Ranking side-chain swaps in a minibinder against TsaE

The target is the tRNA threonylcarbamoyladenosine biosynthesis protein TsaE, from Chlorobiales.

Target sequence: MKELFSRSVEQTREYARQFASGLQAGDVVCLNGDLGAGKTEFMRGITQVFDCEEQLSSPTFSIFNIYHGSLRGSPVDLHHFDLYRIEREEELEAIGYAEYLCGPFIAVVEWAEKFPGLLPAQAKKVFIEAAGEHERRIVIDAP

Starting binder sequence: YREELRKLQIKLSDLQADLFNLFFEPRDIKDKVPPGSEDSKKFQEMADLVKNAFFAVSEMVKIALRMLQ

Modelled complex:
Amino acid sequence: MKELFSRSVEQTREYARQFASGLQAGDVVCLNGDLGAGKTEFMRGITQVFDCEEQLSSPTFSIFNIYHGSLRGSPVDLHHFDLYRIEREEELEAIGYAEYLCGPFIAVVEWAEKFPGLLPAQAKKVFIEAAGEHERRIVIDAP
Amino acid sequence: YREELRKLQIKLSDLQADLFNLFFEPRDIKDKVPPGSEDSKKFQEMADLVKNAFFAVSEMVKIALRMLQ
């Protein structure tokens, strides 16, 4: 478990880039934090490493997005789930959501703690909380 | 031919994501009509068809990814 303190949006993005540089296909990342905590800026840092930042669109109502990028010179897809609007676990089970978290891609899941039974045991967990107007506390629990 | 296969994989993956998201839209509409009504049954049928399409496309994505190894 690693604790980081960010003093700016850019430092949050830098920590996210450092974290994402160690990812590989098959990894699942839980990106947790309240609304406004800084998850979007952390996600932006991740997409910069995958060279797909331009695909990270303005807020939409979509639950699942795929960004097509590269990591260490190789093509790789980033699966981005946002579970904020999902009301019942059964809805995700009906479409087989859990089976689409692991594969030859990297998955990032926002609000994954709403349905903890659906997370793989090896998921890497990132928690972000506000610690001031421009300050964030970032906790990374990666096995 | 690897470049063309990657373009196909991208198109299939984008369709997969669209179908995933679309699966939830008929549910939202169905919740606003009387249970057991004819319209409620049709929205449920649409959601089921979208789910089947999502699974079919997901298999195509899996095949394309294996070919790209």
């Amino acid at each position: 478990m690693k604790e980081l303190f960010s003093r700016s949006v850019e430092q949050t993005r830098e920590y996210a880039r450092q974290f994402a540089s160690g990812l590989q296909a098959g990894d699942v990342v839980c990106l947790n934090g309240d609304l406004g905590a800084g998850k979007t800026e952390f996600m932006r840092g991740i997409t910069q490493v995958f060279d797909c930042e331009e695909q990270l669109s303005s807020p939409t109502f979509s639950i699942f997005n795929i960004y097509h990028g590269s990591l260490r010179g190789s093509p790789v897809d980033l699966h981005h789930f946002d579970l904020y609007r999902i009301e019942r676990e059964e809805e995700l089970e009906a479409i087989g959501y859990a089976e689409y978290l692991c594969g030859p891609f990297i998955a990032v899941v926002e609000w994954a703690e709403k349905f903890p039974g659906l997370l793989p045991a090896q998921a890497k967990k990132v928690f972000i909380e506000a610690a001031g107007e421009h300050e964030r506390r970032i906790v990374i629990d990666a096995p | 031919y690897r470049e063309e296969l990657r373009k196909l994989q991208i198109k299939l993956s984008d369709l997969q994501a669209d179908l995933f998201n679309l699966f939830f839209e008929p549910r939202d509409i169905k919740d606003k009509v009387p249970p057991g009504s004819e319209d409620s049954k049709k929205f449920q049928e649409m959601a089921d068809l979208v789910k089947n399409a999502f699974f079919a496309v997901s298999e195509m994505v899996k095949i394309a990814l294996r070919m790209l190894q």

Every structure and outcome described here comes from computation, not from measurement.

1. What does swapping N to S at binder position 21 do? N21 rests against target S62 and hydrogen-bonds to the backbone of target I63 and F64. Result: the mutant ranks about the same, and the starting design remains the running best. S21 gives up the S62 contact but keeps the backbone hydrogen bonds, which suggests that a smaller polar side chain can do the same job.

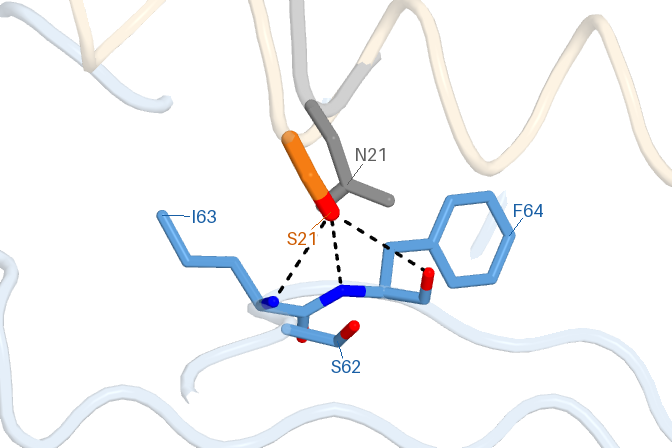
The N to S swap at position 21, with the old side chain in gray, the new one in orange, and target S62, I63 and F64 in blue. Dashes in these pictures mark polar contacts in a single prediction; the text goes by what most predictions agree on, which may be fewer bonds.

2. How does F to W at position 55 fare? F55, on the binder's second helix, lies against target I95. Result: the calculation has no real preference, so F55 stays. W55 still touches I95 and adds a hydrogen bond to its backbone, but either aromatic ring appears to serve.

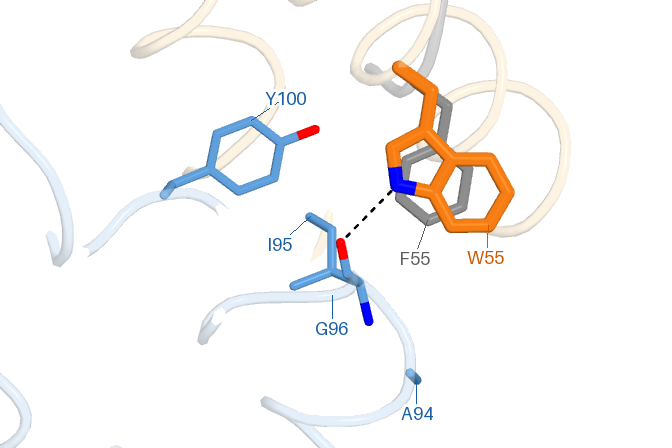
The F to W swap at position 55, with target A94, I95, G96 and Y100.

3. What about D to E at position 14? D14, on the binder's first helix, hydrogen-bonds to target H68. Result: the ranking is essentially unchanged, and the swap is set aside. E14 finds no lasting partner, and the hydrogen bond from binder Q9 to target D77 also disappears. Neither bond seems to contribute much here.

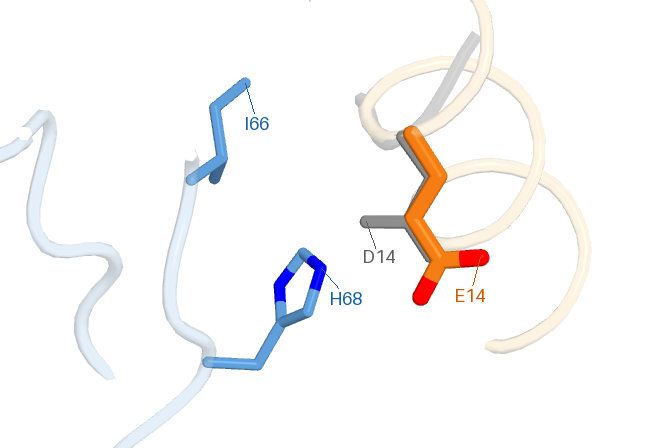
The D to E swap at position 14, with target I66 and H68.

4. What follows from F to L at position 23? Binder F23 sits against A94 and I95 in a target helix. Result: the mutant ranks level with the running best and is not kept. L23 touches only I95, and a few other contacts rearrange. Leucine probably supplies enough hydrophobic surface to stand in for the ring.

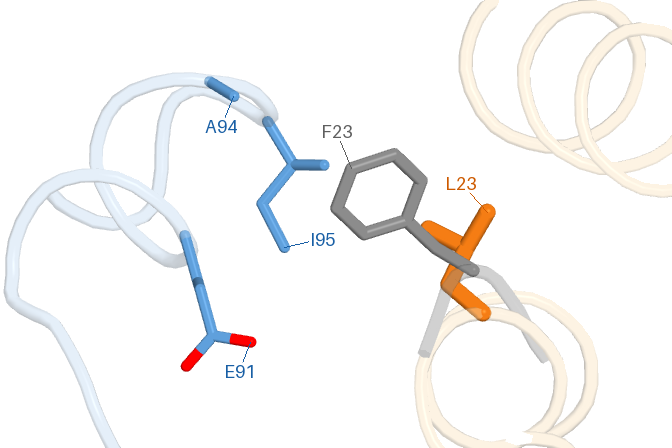
The F to L swap at position 23, with target E91, A94 and I95.

5. How does R to K at position 2 compare? R2, near the start of the binder's first helix, has no stable contact with the target. Result: predicted binding is about the same, and R2 stays. K2 makes no lasting contact either, so the swap simply trades one positive side chain for another.

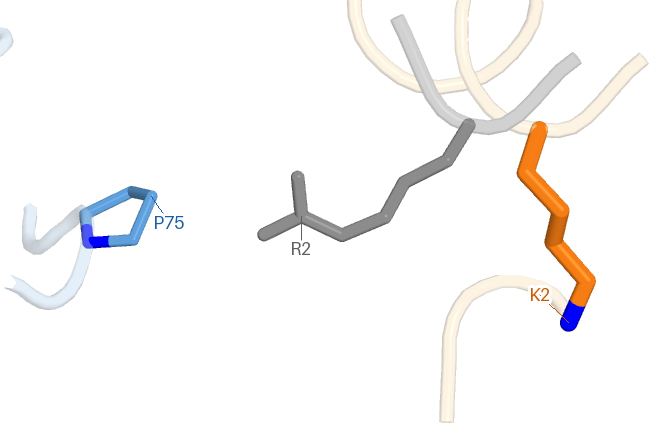
The R to K swap at position 2, with target P75.

6. What happens with Q to Y at position 9? Binder Q9 hydrogen-bonds to D77, on a target strand. Result: the mutant ranks better and becomes the running best. Y9 keeps a hydrogen bond to D77 and also lies against that residue, while binder R6 loses its salt bridge to it. The likely advantage is that tyrosine offers a broad ring for packing as well as a polar tip.

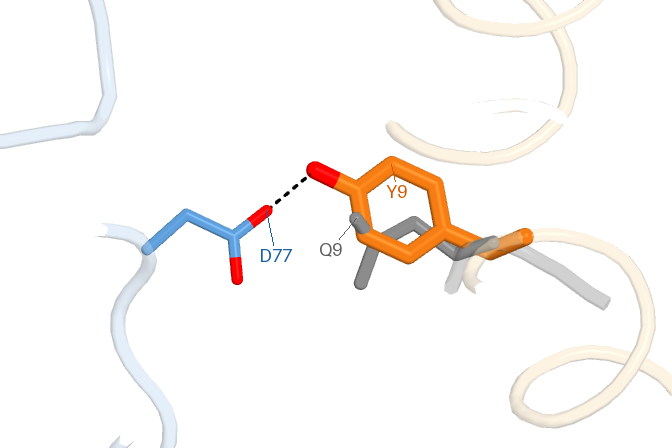
The Q to Y swap at position 9, with target D77.

7. Where does R to K at position 27 land? Binder R27 forms a salt bridge with target E91. Result: it is neither favored nor disfavored by the calculation, and the running best stands. K27 loses the salt bridge and sits near the like charge of target R88. Since this costs nothing evident, the bridge may be worth little on balance.

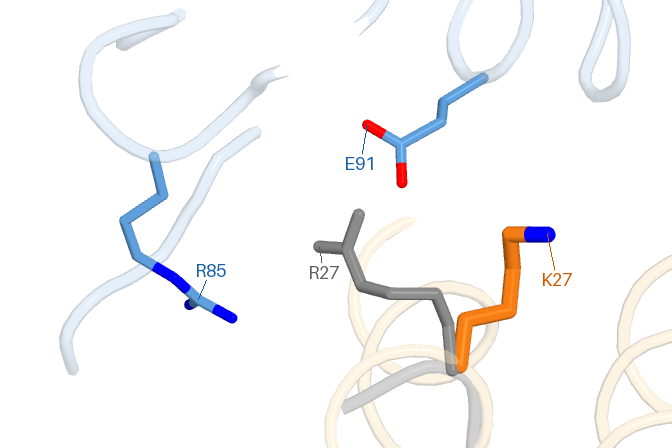
The R to K swap at position 27, with target R85 and E91.

8. What is the effect of F to L at position 20? Binder F20 nestles against target F64, F81 and I95. Result: this mutant is expected to be a weaker binder, so F20 stays. L20 still touches F64 and I95 but no longer reaches F81. The smaller side chain probably underfills this hydrophobic patch, and a new hydrogen bond from binder R27 to the backbone of target R85 does not seem to compensate.

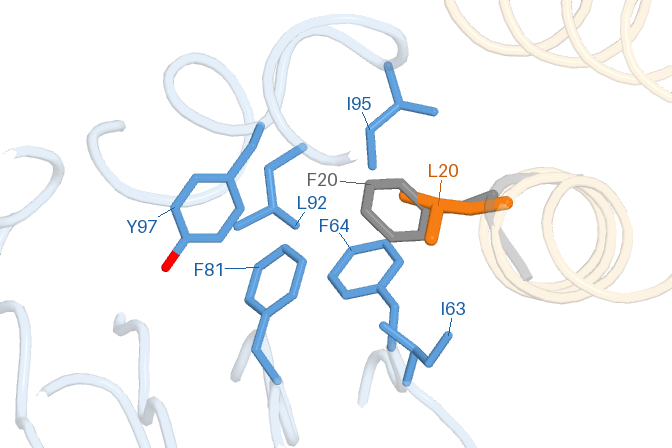
The F to L swap at position 20, with target I63, F64, F81, L92, I95 and Y97.

9. How does the design respond to N to M at position 21? Binder N21 touches target S62 and hydrogen-bonds to the backbone of target I63 and F64. Result: the mutant ranks far worse and is dropped. The calculation cannot place it reliably on the target, so there are no new contacts to read. A plausible cause is that methionine, unlike asparagine or serine, lacks a suitable polar group for those backbone bonds.

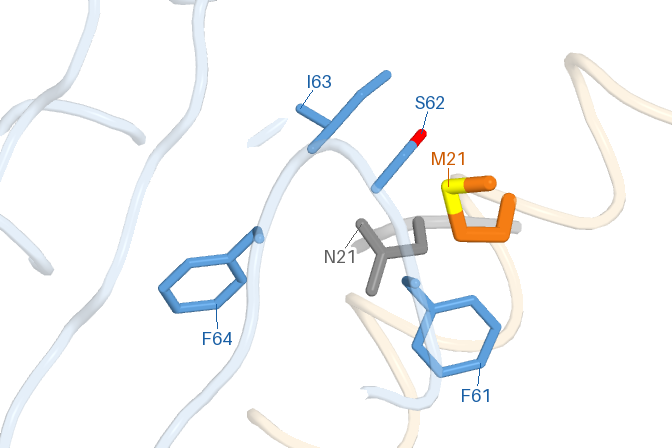
The N to M swap at position 21, with target F61, S62, I63 and F64.

10. What comes of R to K at position 6? In the running best, binder R6 only grazes target P75. Result: the two designs rank about equally, and R6 is retained. K6 has no persistent target contact. Packing is also lost between binder Y9 and target D77, and between binder N21 and target S62, with no apparent penalty. That is a reason to hold the packing explanation for Y9 loosely.

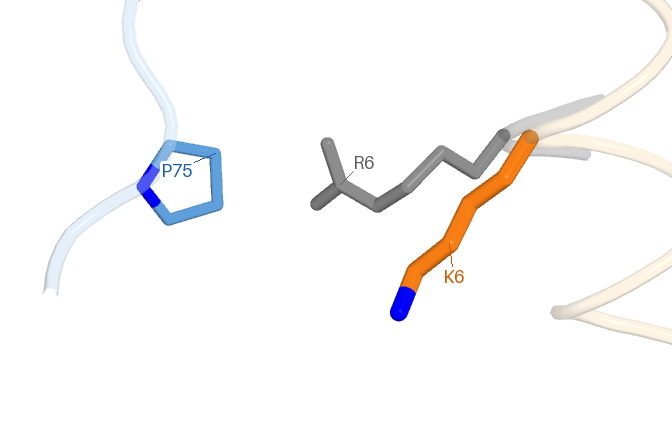
The R to K swap at position 6, with target P75.

11. What does Q to M at position 16 do? Binder Q16 makes only glancing contact with target I66 and Y100. Result: the swap is favored by the calculation and joins Y9 in the running best. M16 settles against Y100. A flexible, nonpolar side chain probably suits that aromatic ring better than glutamine's amide, which is costly to take out of water.

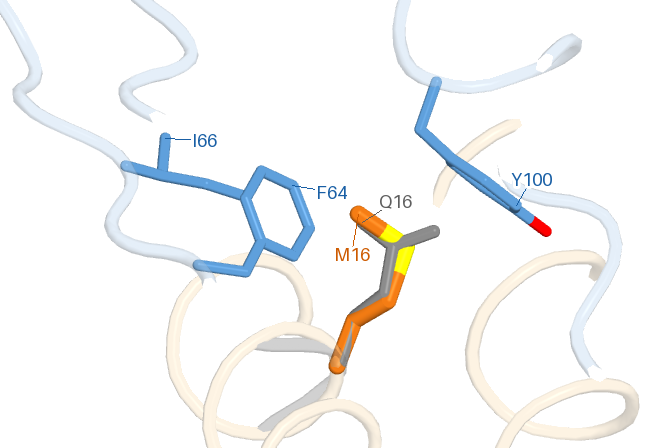
The Q to M swap at position 16, with target F64, I66 and Y100.

12. How does F to L at position 43 turn out? F43, on the binder's second helix, has no sustained contact with the target. Result: there is no appreciable change in rank, and the swap is left behind. L43 also stays out of the interface, which may explain the tie. Binder R27 picks up contacts with target R85 and E91, to no evident benefit.

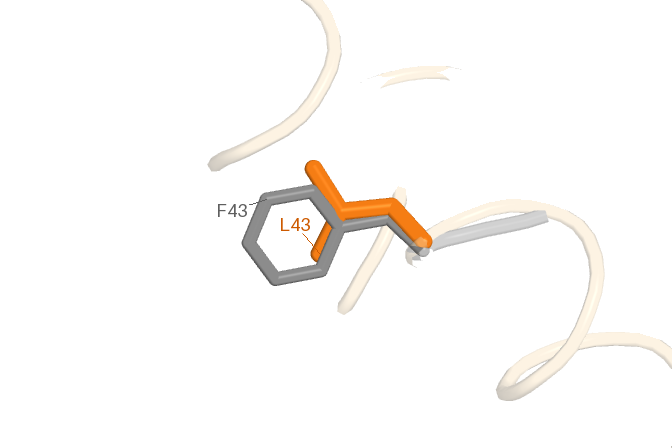
The F to L swap at position 43, with no target residue near enough to be drawn.

13. What about R to L at position 27? Binder R27 has a salt bridge to target E91 and lies close to the positive charge of target R85. Result: the mutant is expected to be a stronger binder and takes over as the running best. L27 leans on E91, binder D31 gains a salt bridge to target R88 while nearing the like charge of E91, and binder F20 reaches target Y97. Removing a positive charge near the target's arginines may be what helps, since lysine keeps that charge and brings no gain.

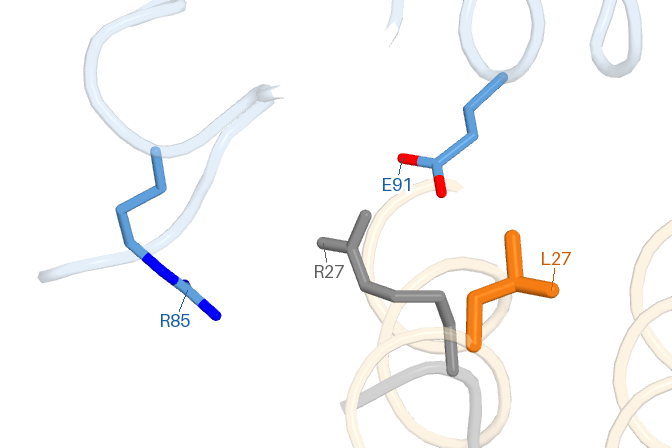
The R to L swap at position 27, with target R85 and E91.

14. What happens with N to W at position 21? Binder N21 now touches target F64 and still hydrogen-bonds to the backbone of target I63 and F64. Result: the swap is strongly disfavored by the calculation, and N21 stays. W21 presses against target F61, S62 and I63, but the backbone bonds are gone. Taken with serine and methionine, this suggests that the site needs a small polar group, and that extra packing is no substitute.

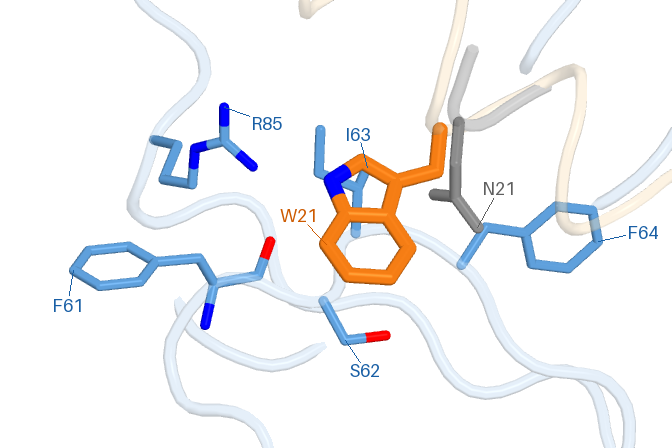
The N to W swap at position 21, with target F61, S62, I63, F64 and R85.

15. How does F to M at position 23 compare? In the running best, binder F23 rests on target I95. Result: the mutant ranks worse and is not carried forward. M23 still touches I95, but binder F20, N21 and L27 lose their packing against target Y97, F64 and E91, respectively. Flexible methionine may brace its neighbors less well than phenylalanine or branched leucine, although the leucine tie comes from an earlier running best.

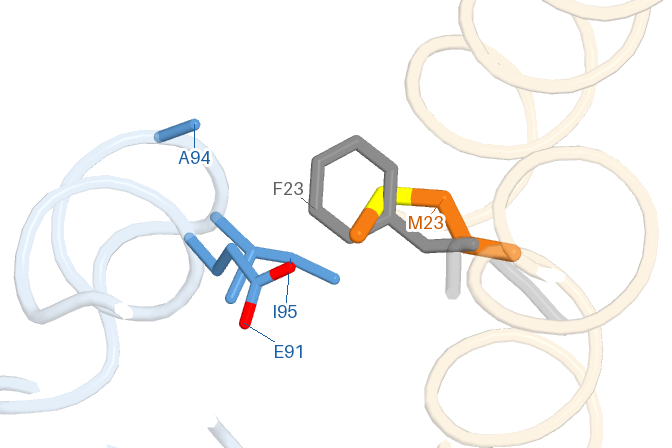
The F to M swap at position 23, with target E91, A94 and I95.

16. What follows from S to W at position 58? Binder S58 sits against target Y100 and hydrogen-bonds to it. Result: a much weaker binder is expected, so S58 stays. W58 makes no stable target contact, and the binder shifts on the target. The salt bridges from binder D28, D31 and K62 to target R85, R88 and E99, respectively, all break. Tryptophan is probably too large for the space beside Y100.

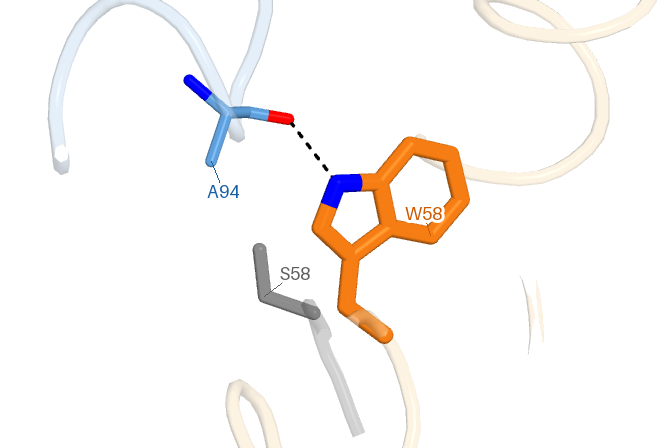
The S to W swap at position 58, with the old binder laid onto the new pose and target A94 drawn.

17. Where does D to Q at position 28 land? Binder D28 forms a salt bridge with target R85. Result: the mutant roughly ties with the running best, which keeps D28. Q28 only brushes R85. The charge pair apparently adds little, as is common when water competes for both partners.

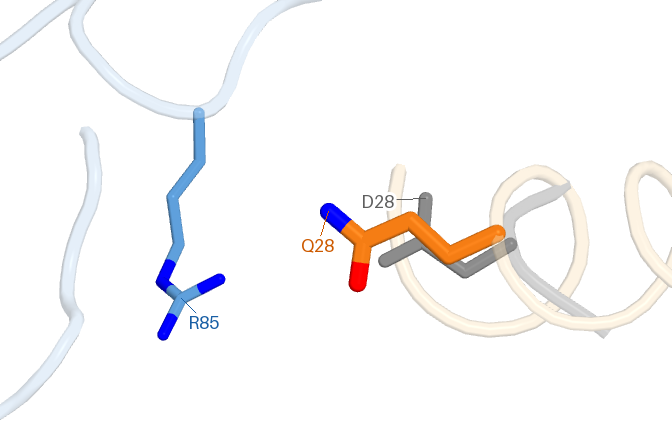
The D to Q swap at position 28, with target R85.

18. What is the effect of K to Y at position 51? Binder K51 lightly touches target A94. Result: predicted binding holds about steady, and the swap is not adopted. Y51 lies against target I95, but binder F55 loses its own contact with that residue. The gain and the loss may simply cancel.

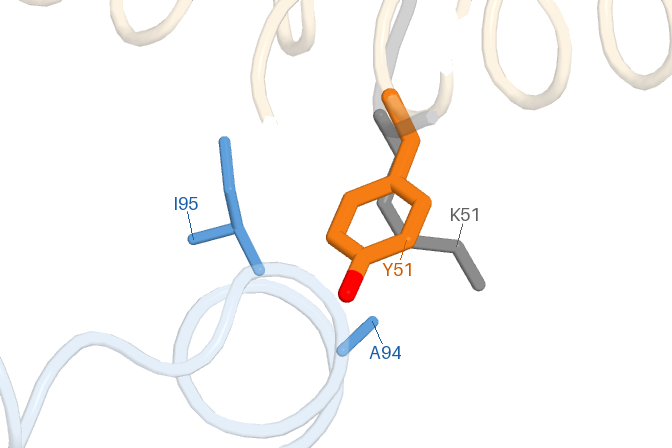
The K to Y swap at position 51, with target A94 and I95.

19. How does F to V at position 54 fare? Binder F54 contacts target I95 and Y100. Result: the calculation rates the two designs about alike, and F54 stays. V54 keeps only the I95 contact. Meanwhile, binder F20 trades target Y97 for Y100 and binder K51 meets I95, so other side chains may be covering for the missing ring.

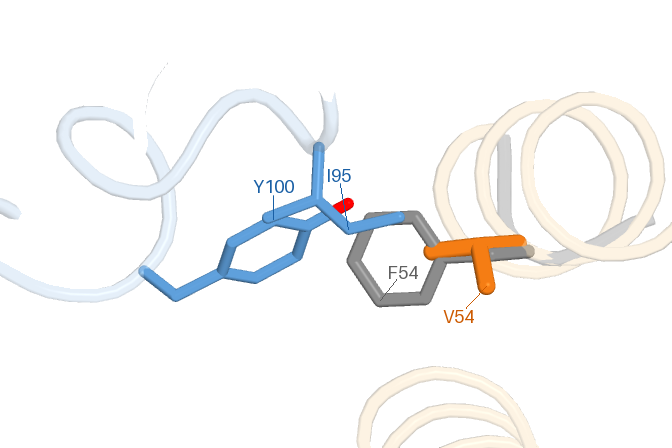
The F to V swap at position 54, with target I95 and Y100.

The overall best design carries Q to Y at position 9, Q to M at position 16 and R to L at position 27. It ranks far better than the starting design, and its interface is predicted with confidence.

Final binder sequence: YREELRKLYIKLSDLMADLFNLFFEPLDIKDKVPPGSEDSKKFQEMADLVKNAFFAVSEMVKIALRMLQ

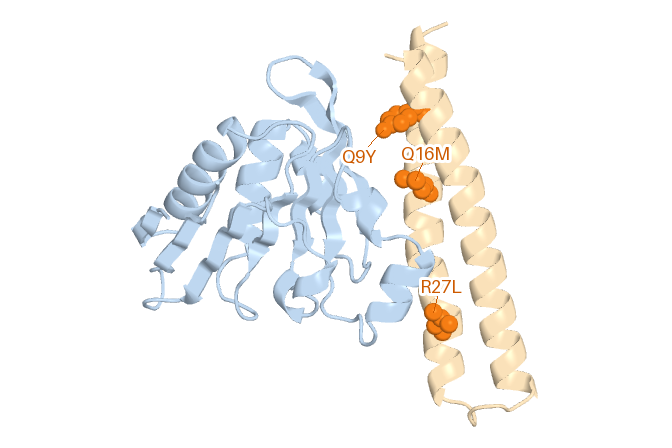
The whole final complex, with the target in pale blue, the binder in pale orange, and the side chains that differ from the start as orange spheres.

What does TsaE want from a binder? The predictions favor a hydrophobic face over target F64, F81, I95, Y97 and Y100. On the binder, that means phenylalanine over leucine at position 20, methionine over glutamine at 16, and phenylalanine at 23, where leucine also appears acceptable. Binder positions 54 and 55 add to this face and each tolerates a change in size. Binder A17 and F24 also make hydrophobic contacts, though no mutant tests them.

Around that face, the predictions favor a small polar residue at binder position 21, asparagine or serine, to hydrogen-bond to the backbone of target I63 and F64. They also prefer tyrosine at position 9 against target D77, uncharged leucine at 27 near target E91 and the neighboring arginines, and a small residue such as serine at 58 beside target Y100. The polar contacts from binder positions 14 and 28 seem individually dispensable, and the swaps at 2, 6, 43 and 51 make little difference.

The swaps the predictions most disfavor are methionine or tryptophan at binder position 21 and tryptophan at 58, followed by leucine at 20 and methionine at 23. Added hydrophobic surface appears to help where it fits and leaves the hydrogen bonds to the target backbone intact.